Scientist: The target is an energy transducer TonB family protein from Cystobacterineae: MWIPTLVLCVLSATAEVPVTPPVPLEAPPPVLPAHVPPPEIPATVLLRVTIDTAGEVSHVEVRQTAGVHFDRAAMAAAVKWRFQPARRGDVPIEVRVDVPVTFVPPVHGHHLETVEASGHGP

The starting nanobody is: QVQLQESGGGLVQAGGSLRLSCVASGRTSNIIIMVWFRQAPGKERKFVAAINPYQIAYAESVKGRFTISRDNAKNTVHLQMNSLKPEDTAVYYCHSQVWFSAEDYWGKGTQVTVSS

Structure prediction before any mutation:
């Protein structure tokens, strides 16, 4: 049972005003266009995302590409994400953060194996 | 930051089963995806299975034989490996990616040896 336990170690290690990271509120997954084949092995796009003081995404750039189709899908998803903003103490701040977005092969992405199916060997 | 620790490897006869576990600790609420990779001697590391909140994926070579699952209460991911073959012999690595980090997180690996 997880309750947000933001209880820090109370020792003197925190003499300065701490910065807390953003918290994802809504992060719908990316959607590949229907004509783009899913990857055969996991493909990761590394985004740099600017999250403003309202917790909205104001800028997205690709730091590490996985190919144009995956990059575009990752960016299109990221602009829809919502966060609690990062904070310095109680004050919301704008931050630029790295977010990996990984595309995986489909689990049962073959509605094709409906009936005869014995051709799976190839 | 997260730390990953695999367990459950060992020596098993062909046709047998093993269950691997990967326990995550640290900032586990930030985990986006958990992935199993394996590396046979002299070969490159290859994808085995992945799990995130939306989907599960398998390499073609293990579909129908391996099952990945997650126990959120224990921050643990399992890999049930059935019908093991000698070509499944490898070091199995747990891998993760987390929000707000460009780092790839890896466990130390656990050896699986399938004898004929």
């Amino acid at each position: 049972m997880w309750i947000p336990t933001l209880v820090l170690c109370v020792l003197s290690a925190t003499a300065e005003v701490p910065v807390t990271p953003p918290v994802p509120l809504e992060a719908p997954p990316p959607v590949l266009p229907a004509h783009v084949p899913p990857p055969e092995i996991p493909a990761t796009v590394l985004l740099r995302v600017t999250i403003d003081t309202a917790g909205e995404v104001s800028h997205v750039e690709v730091r590490q590409t996985a190919g144009v189709h995956f990059d575009r899908a990752a960016m299109a998803a990221a602009v829809k994400w919502r966060f609690q903003p990062a904070r310095r103490g109680d004050v919301p701040i704008e931050v630029r953060v790295d977010v990996p977005v990984t595309f995986v092969p489909p689990v049962h992405g073959h509605h094709l194996e409906t009936v005869e199916a014995s051709g799976h060997g190839p | 930051q997260v730390q990953l620790q695999e367990s459950g490897g060992g020596l098993v006869q062909a046709g047998g089963s093993l269950r691997l576990s990967c326990v995550a600790s640290g900032r586990t609420s930030n985990i986006i995806i958990m992935v199993w990779f394996r590396q046979a001697p002299g070969k490159e590391r290859k994808f085995v299975a992945a799990i995130n909140p939306y989907q599960i994926a398998y390499a073609e070579s293990v579909k129908g034989r391996f099952t990945i699952s997650r126990d959120n209460a224990k921050n643990t991911v399992h890999l049930q490996m059935n019908s093991l073959k000698p070509e499944d012999t490898a070091v199995y690595y747990c891998h993760s990616q987390v929000w707000f980090s460009a780092e790839d997180y890896w466990g130390k690996g656990t050896q699986v040896t399938v004898s004929s």

All structures and binding outcomes here are computed rather than measured.

Should I expect A57->I + F100->L in the binder to boost binding?

Colleague: No, expect a steep decline. Binder F100, in CDR3, starts among target P22, P24, F83, V97 and V99, while binder A57 rests against target V104 and P105. Both replacements are hydrophobic but differently shaped, and the design cannot be placed reliably on the target. Either mutation could be responsible.

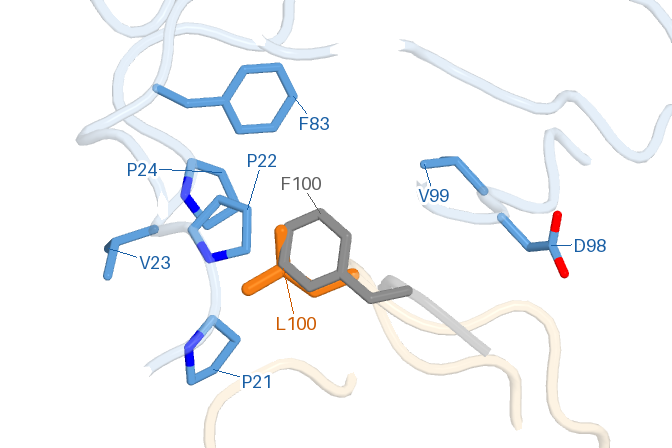
F100->L is overlaid on the earlier pose, with the old side chain gray, the new one orange, and target residues including P22, P24 and F83 blue. In every panel, a dashed line is a polar contact in that particular model; the description keeps to bonds found in a majority of the models.

Scientist: I'm curious whether A57->V + F100->W holds the target more firmly than the starting design does.

Colleague: No, much less firmly in the prediction, again without a dependable pose. Tryptophan keeps an aromatic surface but may be too large for the patch around target F83, and valine adds bulk beside target V104.

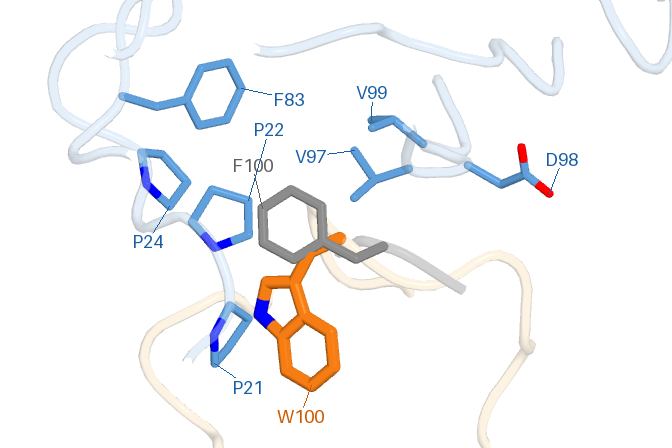
F100->W is shown with target P22, P24, F83 and V97.

Scientist: Is binding impaired by I33->T + F100->I?

Colleague: Yes, it is predicted to be badly impaired. Threonine makes the binder's contact with target T102 more polar, and isoleucine replaces the flat ring at 100 with a branched chain. With no trustworthy complex, their effects cannot be traced.

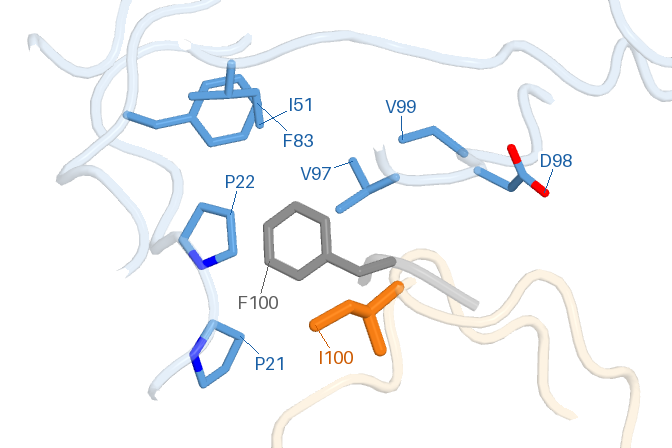
F100->I is shown with target P22, I51, F83 and V97.

Scientist: Tell me whether A57->F + Y58->H raises, lowers or preserves binding.

Colleague: It lowers predicted binding sharply. In CDR2, F57 reaches target V104 and V107, and H58 meets target H110, whereas the tyrosine only grazed P105. But the binder shifts, losing its I33 and Q55 packing and the backbone hydrogen bond from its S101 to target D98. The new contacts seem to cost more than they bring.

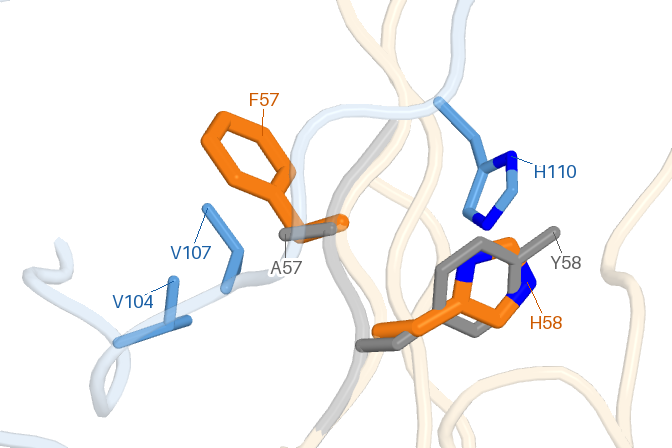
A57->F + Y58->H is shown near target V104, V107 and H110, with the old binder overlaid on the new pose.

Scientist: Assume Q97->F + A102->D is introduced. Is binding predicted to drop?

Colleague: Yes, a long way, and the pose becomes uncertain. Binder Q97 hydrogen-bonds to target T44 and T102, which a phenylalanine side chain cannot do. Binder A102 lies against target L46 and D98, so aspartate there may be repelled by D98's negative charge.

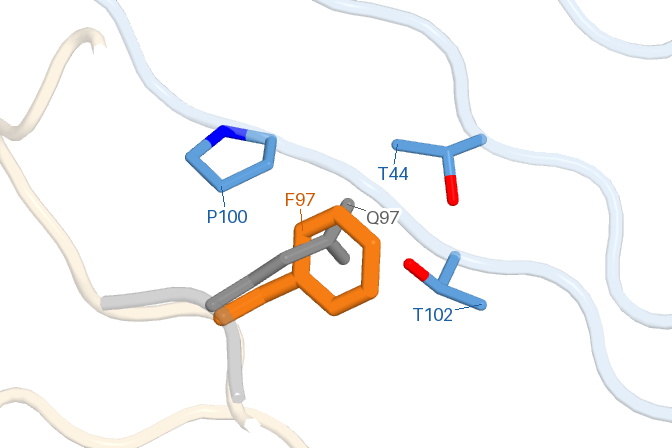
Q97->F is shown with target T44, P100 and T102.

Scientist: Should I expect N30->L + V98->L to boost binding?

Colleague: Yes, a boost is predicted, and this design becomes the current lead. The contacts don't explain it. Binder position 30, in CDR1, has no consistent partner before or after, and position 98 only brushes target P100 either way. Binder F100 even loses its contact with target V99.

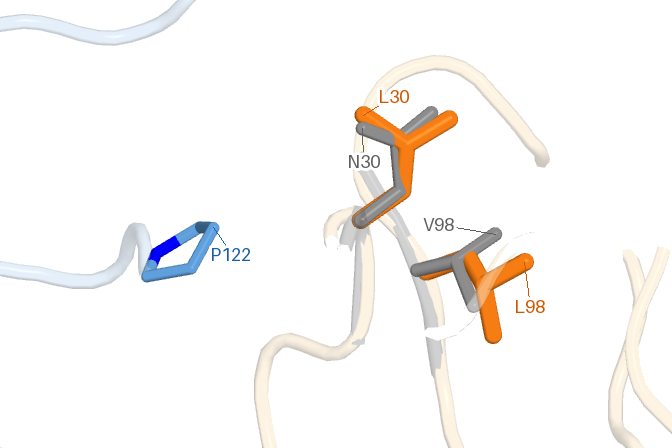
N30->L + V98->L is shown with target P122.

Scientist: Does Q55->F + A57->I leave the target bound more firmly than the current lead does?

Colleague: No, far less firmly, as modelled, with no convincing pose. Binder Q55 lies against target V104 and A117, and binder A57 also touches V104. Enlarging both side chains may overcrowd that surface.

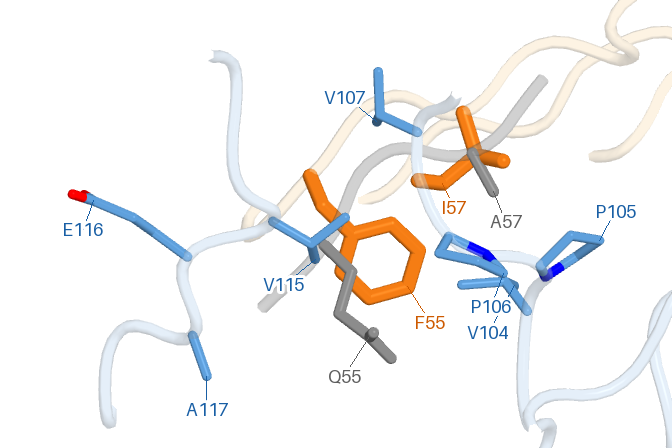
Q55->F + A57->I is shown with target V104, P105, V107 and A117.

Scientist: Is binding impaired by I56->M?

Colleague: No, predicted binding is roughly preserved. Both side chains merely skim target P105 and V107, which may be why this CDR2 swap is tolerated. The pose moves and binder F47 picks up target I41, but the current lead keeps isoleucine.

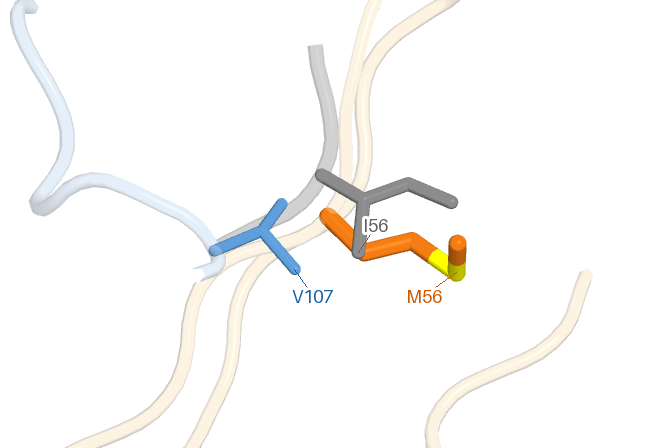
I56->M is shown beside target V107.

Scientist: Does A57->S + W99->F raise, lower or preserve binding?

Colleague: It greatly lowers computed binding. Binder W99 spans target P24, A27, W81, F83, V99, H120 and G121, and the smaller phenylalanine keeps only P24, A27 and V99. Serine gains a hydrogen bond to the backbone of target P105, and the pose shifts. Lost aromatic coverage is a plausible cause, though serine may contribute.

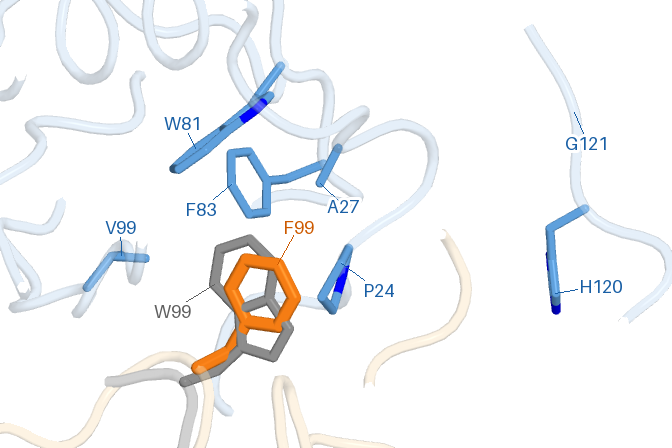
W99->F is shown with target P24, A27, W81, F83 and V99.

Scientist: Suppose A57->G is introduced. Is binding predicted to drop?

Colleague: No, it's predicted to rise, and G57 joins the current lead. Without its methyl group, this position hardly meets target V104 and P105, while binder A50 now settles against V104. Glycine may let the neighbouring surface approach more closely. That fits the poor showing of larger residues at 57, although each came with another mutation.

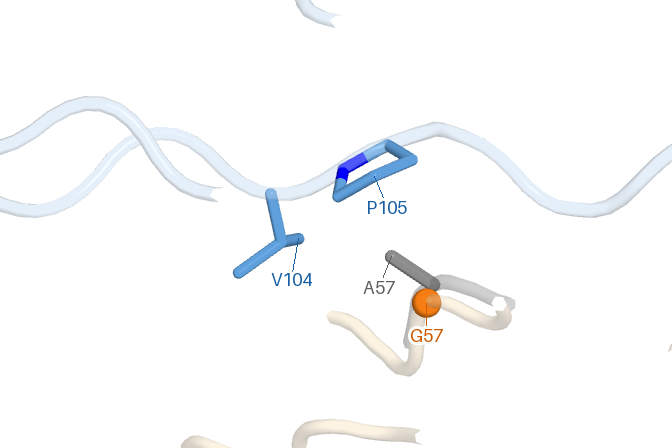
A57->G is shown beside target V104 and P105.

Scientist: Should I expect I32->L + F100->S to boost binding?

Colleague: No, expect a large decline, with no reliable pose. Small, polar serine is unlikely to cover the hydrophobic patch of target P22, P24, F83 and V97 as the ring does. Leucine may also disturb the fit of binder position 32 against target P100.

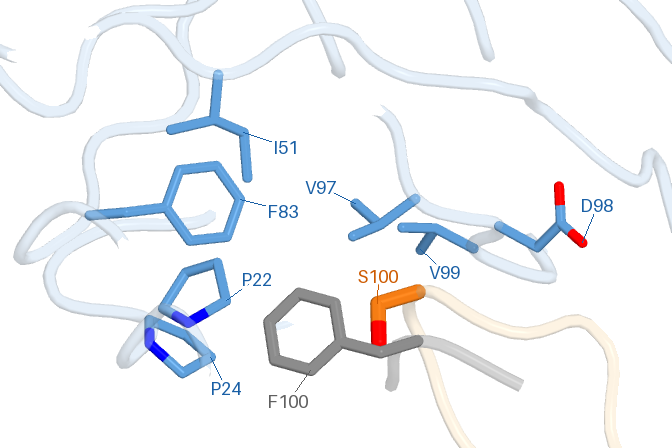
F100->S is overlaid on the earlier pose near target P22, P24, F83 and V97.

Scientist: I'm curious whether N52->D + Q97->R holds the target more firmly than the current lead does.

Colleague: Yes, more firmly in the prediction, so both mutations are carried forward. Binder R97 gives up glutamine's hydrogen bonds to target T44 and T102 and lies against T44 and P100, a role its long aliphatic stem may suit. Binder Q55 gains a hydrogen bond to the backbone of target T102. Binder position 52 has no lasting contact in either form, but the gain can only be assigned to the pair.

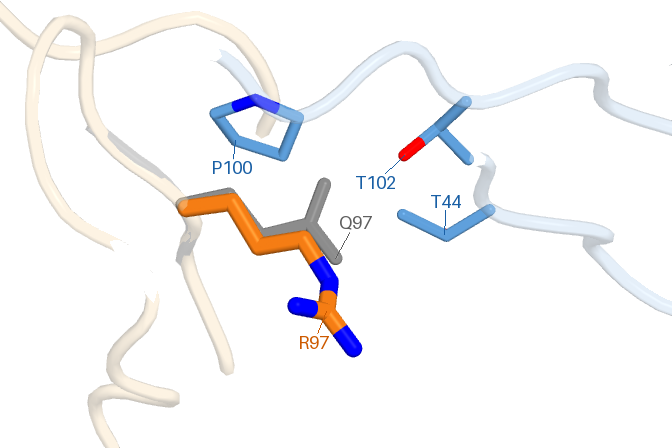
Q97->R is shown with target T44, P100 and T102.

Scientist: Is binding impaired by R97->Y + S101->T?

Colleague: Yes, severely, as computed. Tyrosine still touches target T44 and P100, and threonine keeps the backbone hydrogen bond with target D98. The binder shifts, but these unchanged contacts don't account for the loss.

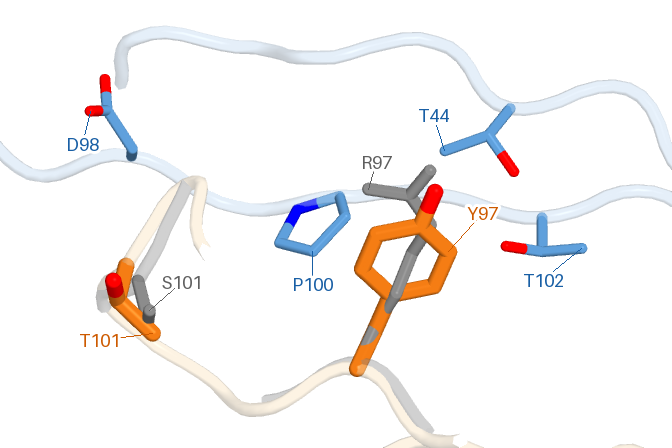
R97->Y + S101->T is shown with target T44, D98, P100 and T102.

Scientist: Tell me whether I33->V + Y54->W raises, lowers or preserves binding.

Colleague: It lowers modelled binding markedly. Tryptophan keeps tyrosine's contact with target P29, adds A27 and P30, and hydrogen-bonds to the A27 backbone. Yet the pose shifts, the shorter valine scarcely reaches target T102, and binder Q55 loses its bond there. Loosening around T102 may outweigh the gains.

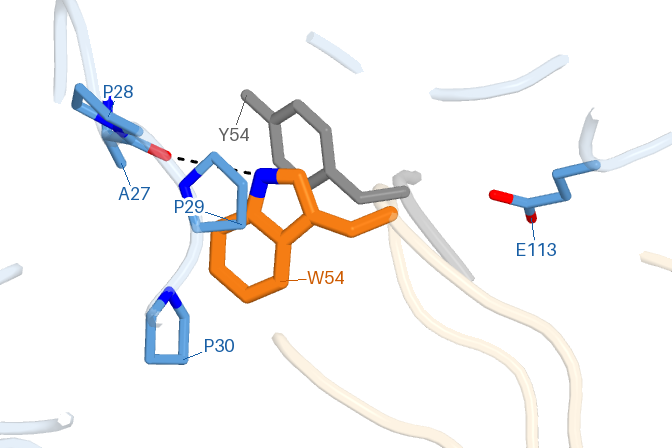
Y54->W is shown with target A27, P28, P29 and P30.

Scientist: Assume I56->R + S101->Y is introduced. Is binding predicted to drop?

Colleague: Yes, steeply, and no credible complex emerges. In the current lead, I56 rests on target V107, so arginine brings charge to a nonpolar contact. Tyrosine's bulk might also disrupt the backbone pairing between binder position 101 and target D98.

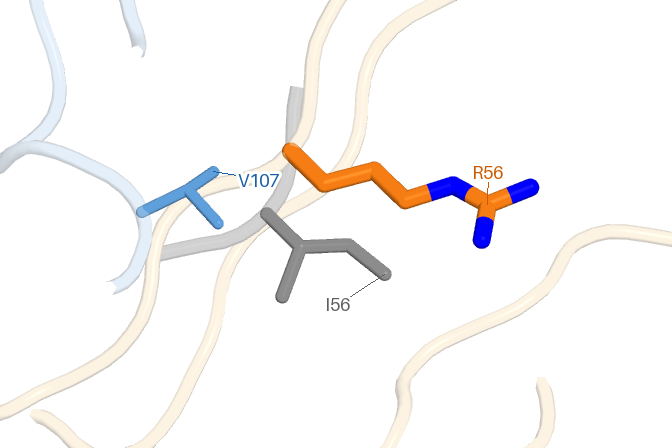
I56->R is shown beside target V107.

Scientist: Should I expect A50->M to boost binding?

Colleague: No, expect a large decline. Methionine touches target V104 as alanine does, but the binder moves. Its Y54 gains target A27 and P28, while its Q55 loses the bond to T102, its I56 leaves V107 and its R97 leaves T44. The longer side chain probably wedges the surfaces apart.

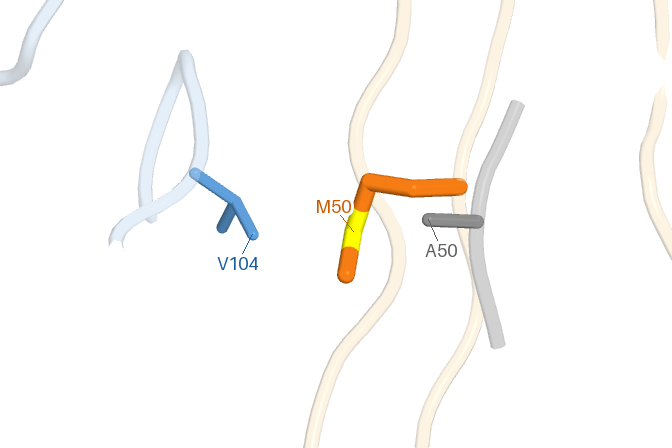
A50->M is shown beside target V104.

Scientist: Which design is best overall?

Colleague: The one carrying N30->L + N52->D + A57->G + Q97->R + V98->L. It is predicted to bind far better than the start, with a confidently modelled interface. Its sequence is: QVQLQESGGGLVQAGGSLRLSCVASGRTSLIIIMVWFRQAPGKERKFVAAIDPYQIGYAESVKGRFTISRDNAKNTVHLQMNSLKPEDTAVYYCHSRLWFSAEDYWGKGTQVTVSS

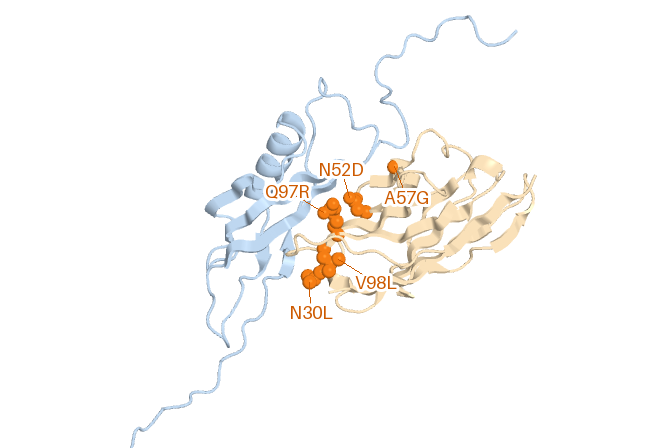
The final complex has the target pale blue, the binder pale orange and the side chains that differ from the start as orange spheres.

Scientist: What does this target want from a binder?

Colleague: The predictions favor tryptophan at binder position 99 and phenylalanine at 100, covering the hydrophobic patch around target P24 and F83, with the backbone at binder 100 and 101 bonded to target D98. Every design replacing either ring fares much worse, though always alongside a second mutation. They also favor binder R97 against target T44 and P100, in combination with binder D52, and the binder pair L30 and L98, for unclear reasons.

Near target V104, they favor very small residues: alanine at binder 50 and glycine at 57, the preferences best isolated by single mutations. The best design also keeps its I32, I33 and I56 against target P100, T102 and V107 respectively, and its Q55 bonded to the target backbone.

They argue against bulk at binder 50 and 57 and, less conclusively, against aromatics at 97, larger residues at 101 and negative charge at 102. Extra local contacts tend not to improve predicted binding when they displace the rest of the interface.